Editing a minibinder against a DUF1844 protein

The surface our binder covered was mostly helical, with hydrophobic side chains running between charged ones and a few loops at its edges. It belonged to a DUF1844 domain-containing protein from an unclassified Candidatus Omnitrophota organism.

Here is the target: MEEKKIPDIWDVNFINFINGLGLECLMALGKLENPVTKKKESDLRQARYVIDTLDMLREKTKGNLAEDEQKILDEMLVYLKMLFVEVNQEGKDTTND

And here is the starting binder, 72 residues long: QNYNLTRSERRRYRSMKKKKDAKIEKIAKILADAVKKLLEEVEEEDDDDEEEVLQIVRRLRAFAIVSALFSD

In silico complex, binder last:
Amino acid sequence: MEEKKIPDIWDVNFINFINGLGLECLMALGKLENPVTKKKESDLRQARYVIDTLDMLREKTKGNLAEDEQKILDEMLVYLKMLFVEVNQEGKDTTND
Amino acid sequence: QNYNLTRSERRRYRSMKKKKDAKIEKIAKILADAVKKLLEEVEEEDDDDEEEVLQIVRRLRAFAIVSALFSD
Repeated sequence: MEEKKIPDIWDVNFINFINGLGLECLMALGKLENPVTKKKESDLRQARYVIDTLDMLREKTKGNLAEDEQKILDEMLVYLKMLFVEVNQEGKDTTND
Repeated sequence: QNYNLTRSERRRYRSMKKKKDAKIEKIAKILADAVKKLLEEVEEEDDDDEEEVLQIVRRLRAFAIVSALFSD
């Protein structure tokens, strides 16, 4: 019997799915390098779309997540939303008088 | 159009930010290495750009999952 500590990346599970969305959001927020352009660039429309998708998933799954799934999703949303606010404010500060 | 976070949520962010930022930096290095290896694999000319992008996306998601679960 093998007990792997490494997650099965081919296993379809909720935590794997939302971690993938979190990665895409971080790229859209300019926190991770875009692998195609090899640049850190922000796309706030894309970032918002991904955050709102995660928010929608939280509503659709309300009352149906395991404790660890709920905690990860809640923390992810708090973190990403605050990053969005900071990135959005930075854009306004550079163009705002 | 900004998000309105509660005072409790802002407090949680401040308490988790240092660890999450460090984890993102670690993920960034893993992703850079993975992208470099993927680009080396697809340097052969391949007309199917959609398939290349899909493979990159799948591998990035796999690395993000591994990084989230095994990187402290």

The binder's opening loop lay against target R48, D52 and F84. Its first helix crossed target Y79, M82 and E86, and its second reached target N16, L23 and P35. In each round, a script edited the best design so far, which I'll call the reference. Every structure and change in binding here came from computer prediction, and none was measured in the lab.

We began with L39→R, a variant expected to keep the reference's affinity. The leucine, in the binder's first helix, had only grazed target K38. Arginine packed against that lysine, but brought two positive charges together, so any gain in contact may have been cancelled. The edit was not kept.

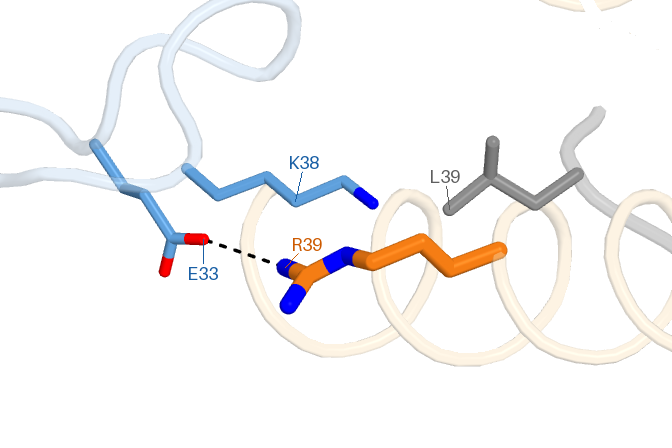
L39→R near target E33 and K38, with the old side chain gray, the new one orange and target residues blue. In every panel, a dashed line is a polar contact in that particular model; the description keeps to bonds found in a majority of the models.

Now consider Y3→W with V66→W. Predicted affinity dropped sharply. In the binder's loop, W3 retained the tyrosine's packing and its hydrogen bond to target D52. In the second helix, V66 had only brushed target I9, whereas W66 reached a patch including target N19, G22, L26 and M76. But the pose shifted, and binder N2 lost its packing. Perhaps the bulky rings displaced the binder, though neither could be blamed alone.

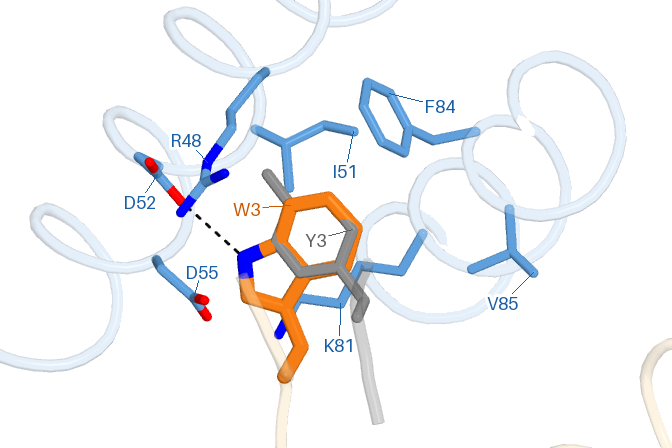
Y3→W among target R48, I51, D52, K81 and F84.

Next came I24→L with R58→H, and the modelled grip was tighter than before. In the first helix, L24 kept the isoleucine's contacts with target L26 and L32 but let go of Y79. In the second, where arginine had found no steady partner, H58 packed against target L23 and E24. The pose shifted, and binder R59 and L60 engaged target I9. A better seated second helix seemed plausible, though the credit could not be divided. This pair became the reference.

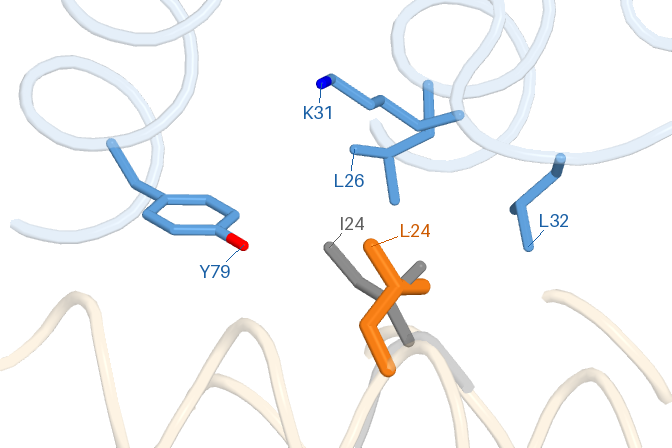
I24→L beside target L26, K31, L32 and Y79.

The model said Q1→S left the interface intact. Both residues hydrogen-bonded to target R48 through the binder's backbone, which presumably made the side chain unimportant. The reference stayed.

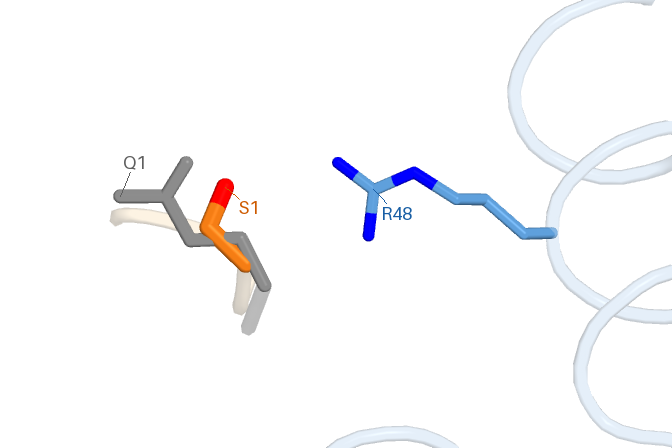
Q1→S beside target R48.

After Y3→N and K17→Y, the binder was predicted to bind far more loosely. Binder Y3 had rested among target R48, I51, K81 and F84 and hydrogen-bonded to D52, while binder K17 had formed a salt bridge with target E86. The variant could not be placed with confidence, so I can't describe new contacts. Losing the ring, the charge or both could have been responsible.

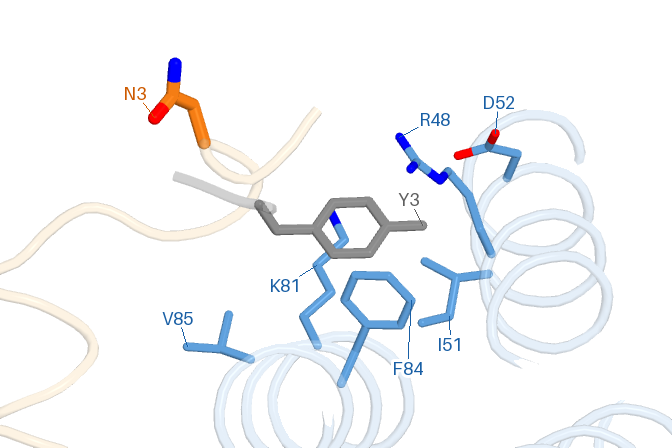
Y3→N with target R48, I51, D52, K81 and F84.

With H58→L, computed affinity fell steeply. Histidine had packed on target L23 and E24, but leucine held no consistent contact, and neighbouring binder R59 lost target I9. This single edit suggested that a flat, partly polar ring suited the border between a hydrophobic and an acidic residue.

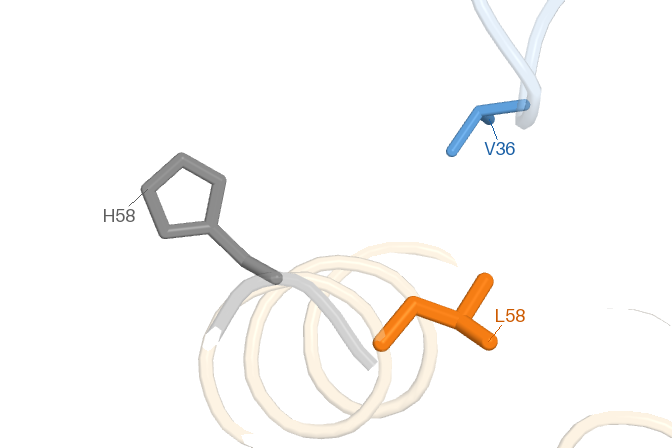
H58→L near target V36, with the old binder laid onto the new pose.

The variant carrying N2→L and H58→I was expected to lose much of its affinity. Binder L2 traded the asparagine's packing on target V85 and hydrogen bond to N88 for contact with F84. Isoleucine, like leucine before it, found no lasting partner at binder position 58. That echoed the previous round, although the loop also lost hydrogen bonds to target R48 and may have contributed.

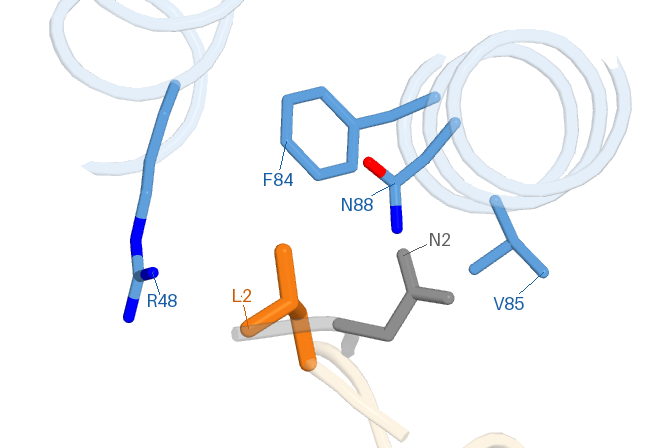
N2→L among target R48, F84, V85 and N88.

Take Y13→M, in the first helix. It lowered the predicted affinity. Tyrosine had packed against target Y79, M82 and E86 and hydrogen-bonded to that glutamate, while methionine merely skimmed M82. The site seemed to favor a broad ring with a polar tip, and new packing by binder K17 did not make up the difference.

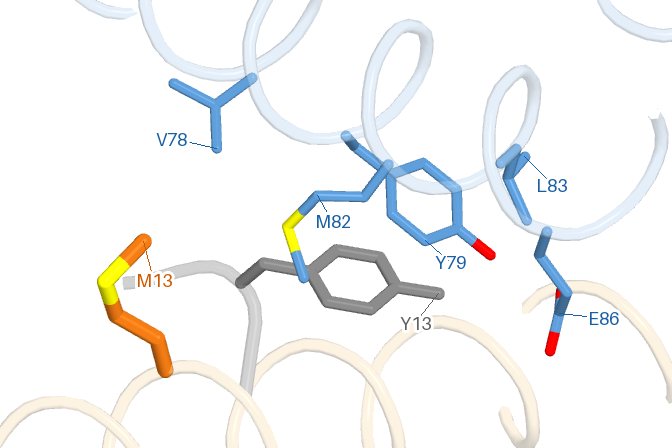
Y13→M facing target Y79, M82 and E86.

For E9→I, the modelled grip was much looser. Isoleucine might seem a natural partner for target V78, yet it hardly reached the valine on which the binder's glutamate had packed. Binder L5 lost that valine too. A short, branched side chain may have fitted poorly at the start of this helix, but so small a contact change hardly explained so large a drop.

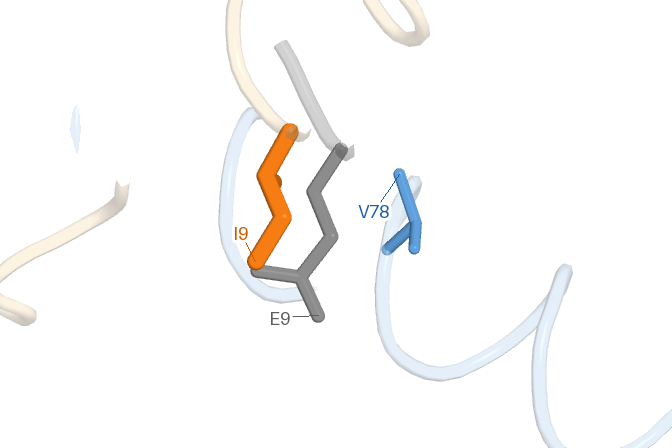
E9→I beside target V78.

N2→D with F63→S, the model said, left the interface about as strong as before. Binder D2 gave up packing but preserved the hydrogen bond to target N88. In the second helix, serine only grazed target P7, where phenylalanine had packed, and binder Q55 picked up target W10. The ring looked dispensable in this combination, but the pair was not adopted.

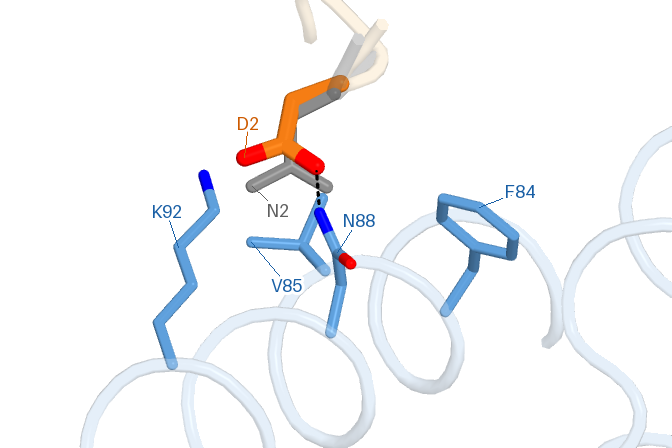
N2→D near target F84, V85, N88 and K92.

After N2→A and L60→A, weaker binding was predicted. Binder A2 could not hydrogen-bond to target N88 and scarcely met V85, while A60 kept only a trace of the leucine's contact with target I9. Both side chains had been trimmed, and either loss might have mattered.

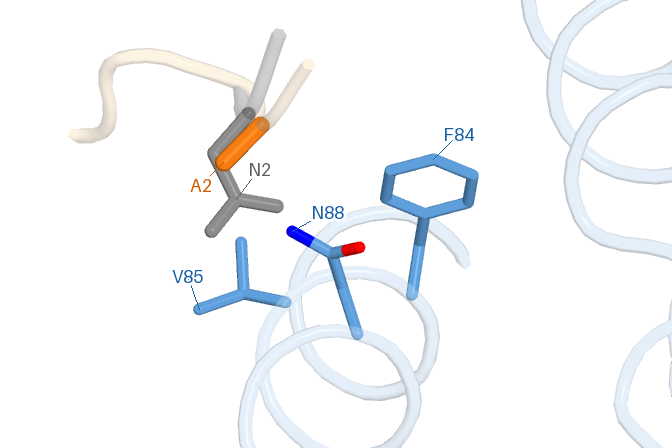
N2→A near target F84, V85 and N88.

With A32→E and A62→P, the computed affinity fell. Binder A32 had lightly touched target E33, and the glutamate made no stable contact. Binder A62 had nestled against target N19 and L23, whereas proline lay on I9 in a shifted pose. Proline tends to distort helices, and neighbouring acids repel, so there were two reasonable suspects.

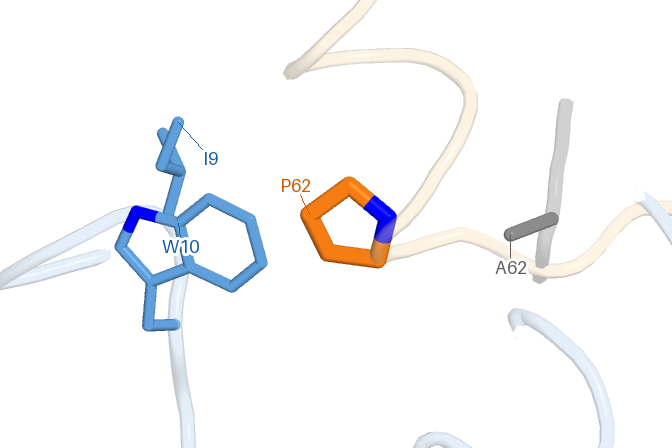
A62→P near target I9 and W10, with the old binder laid onto the new pose.

The variant with E9→R and A28→R was also expected to lose affinity. Binder R9 let go of target V78. Where alanine had just brushed target L32, binder R28 packed against it and formed a salt bridge with target E33, but also approached the positive K40. That bridge was evidently not enough, and the binder's loop lost contacts as well.

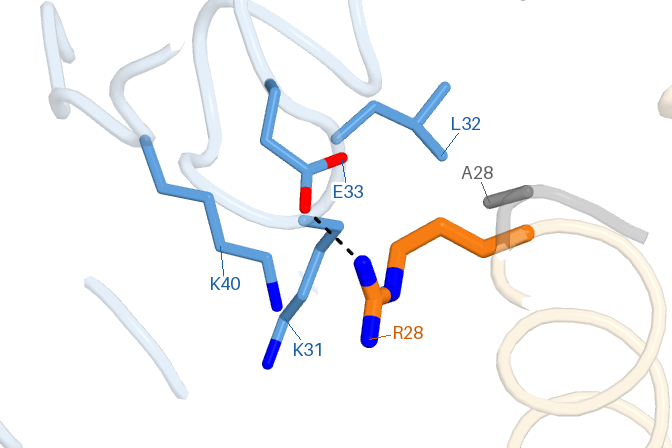
A28→R among target K31, L32, E33 and K40.

Consider next L5→Y with V66→Q. Predicted affinity was greatly reduced. In the loop, binder Y5 kept target M82 and reached V85, but lost the leucine's hold on V78 and K81. In the reference, binder V66 had packed on target N19, G22 and L23. Glutamine instead lay against target P7 and hydrogen-bonded to N16. Both residues had left their former seats, so the cost could not be assigned to one.

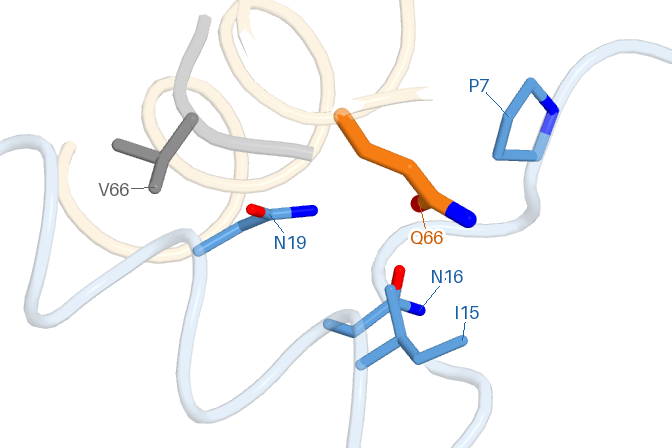
V66→Q near target P7, I15, N16 and N19, with the old binder laid onto the new pose.

With R61→K, in the second helix, the modelled grip was far looser than before. Arginine had packed on target L23 and hydrogen-bonded to the backbone of target E33, and lysine sustained neither contact. Since the charge was unchanged, arginine's reach and broad hydrogen-bonding tip were probably what counted.

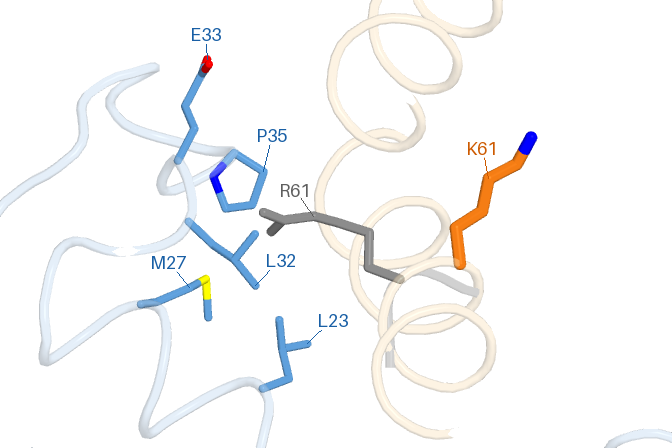
R61→K near target L23, M27, L32, E33 and P35.

The model said L60→F weakened the interface. Phenylalanine packed on target I9 just as leucine had, but binder R59 lost its hydrogen bond to that residue's backbone, and binder V66 lost target L23. The larger ring may have nudged the helix out of place.

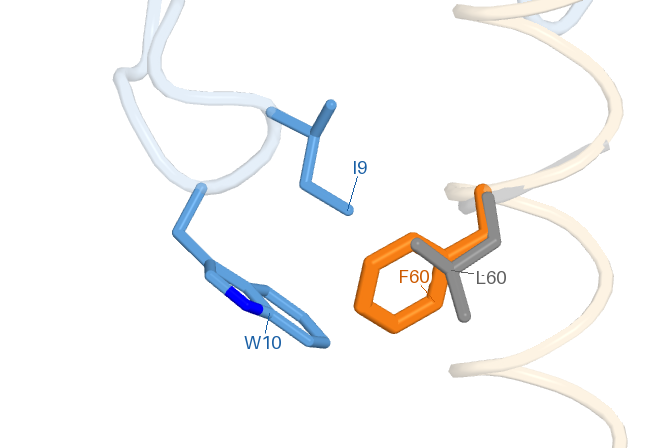
L60→F beside target I9 and W10.

After Y3→F and L39→E, binding was predicted to be much weaker. Binder F3 preserved the ring's packing but lost the hydrogen bonds to target D52 and the R48 backbone. Binder E39 exchanged packing on target P35 for a salt bridge with K38. I suspected the missing hydroxyl, since position 39 had tolerated arginine, but that was on an earlier reference and with the opposite charge.

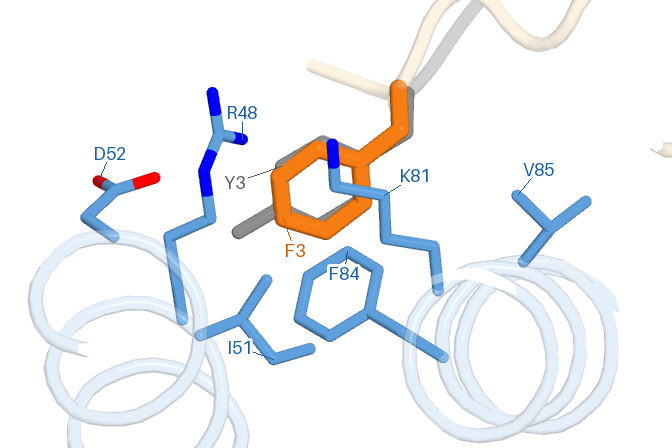
Y3→F among target R48, I51, D52, K81 and F84.

With R10→D and R61→E, computed affinity went down. In the first helix, aspartate lost the arginine's faint contact with target M82. Binder E61 still packed on target L23 but lacked the hydrogen bond to the E33 backbone. The drop was milder than with lysine, perhaps because that packing survived, though the second edit clouded the comparison.

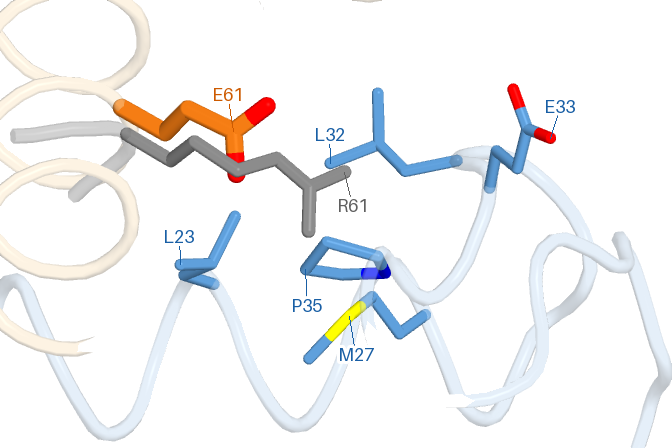
R61→E near target L23, M27, L32, E33 and P35.

The V66→M variant was expected to gain affinity. Methionine kept the valine's contacts with target N19 and G22, gave up L23, and extended to L26 and M76. Tryptophan had reached this patch too, but in a shifted pose and alongside another edit. A flexible, nonpolar chain seemed able to fill the space without disturbing the binder, and this variant became the reference.

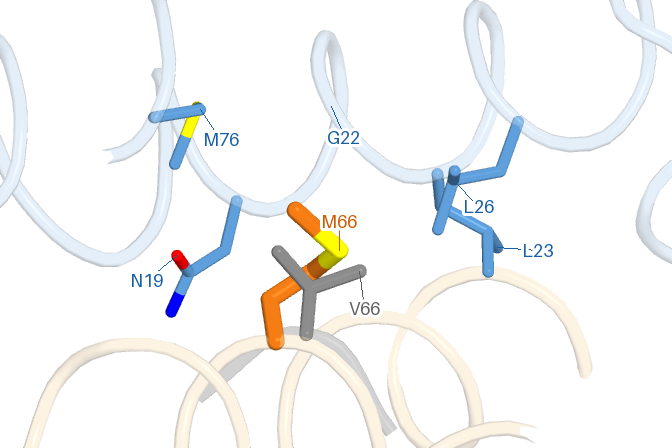
V66→M among target N19, G22, L23, L26 and M76.

That was the best design overall. It carried I24→L, R58→H and V66→M, had a confidently modelled interface, and was predicted to bind far better than the starting binder.

Here is its sequence: QNYNLTRSERRRYRSMKKKKDAKLEKIAKILADAVKKLLEEVEEEDDDDEEEVLQIVHRLRAFAIMSALFSD

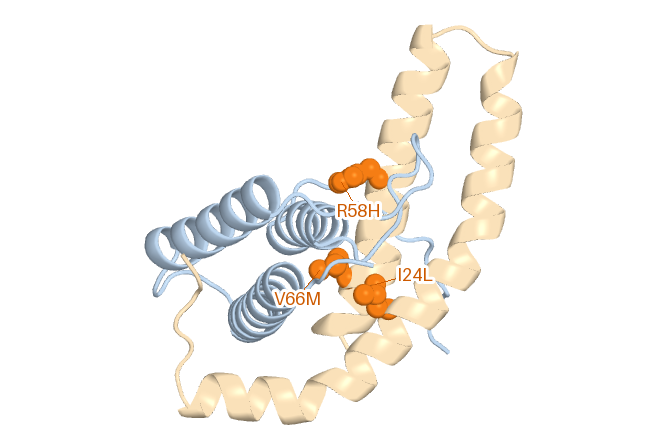
The final complex, with the target pale blue, the binder pale orange and side chains that differ from the start as orange spheres.

So what did this target want? In the binder's loop, the predictions favored keeping Y3, with its ring against target I51, K81 and F84 and its hydroxyl available to D52, and L5 on the hydrophobic V78 and M82. Every replacement there fared badly, though always beside a second edit. In the first helix, single edits supported E9 against target V78 and the ring and hydroxyl of Y13 at target E86.

In the second helix, the predictions favored histidine at 58 against target L23, a medium-sized leucine at 60 on target I9, arginine at 61 reaching the target's E33 backbone, and a long, flexible methionine at 66 against target L26 and M76. Binder position 1 looked forgiving, as did 63 in the one pairing tried.

The predictions argued against branched aliphatic residues at binder positions 9 and 58, a ring at 60, lysine at 61 and, less certainly, proline at 62. Nor did they reward designs that added a salt bridge at the rim while giving up established packing and hydrogen bonds.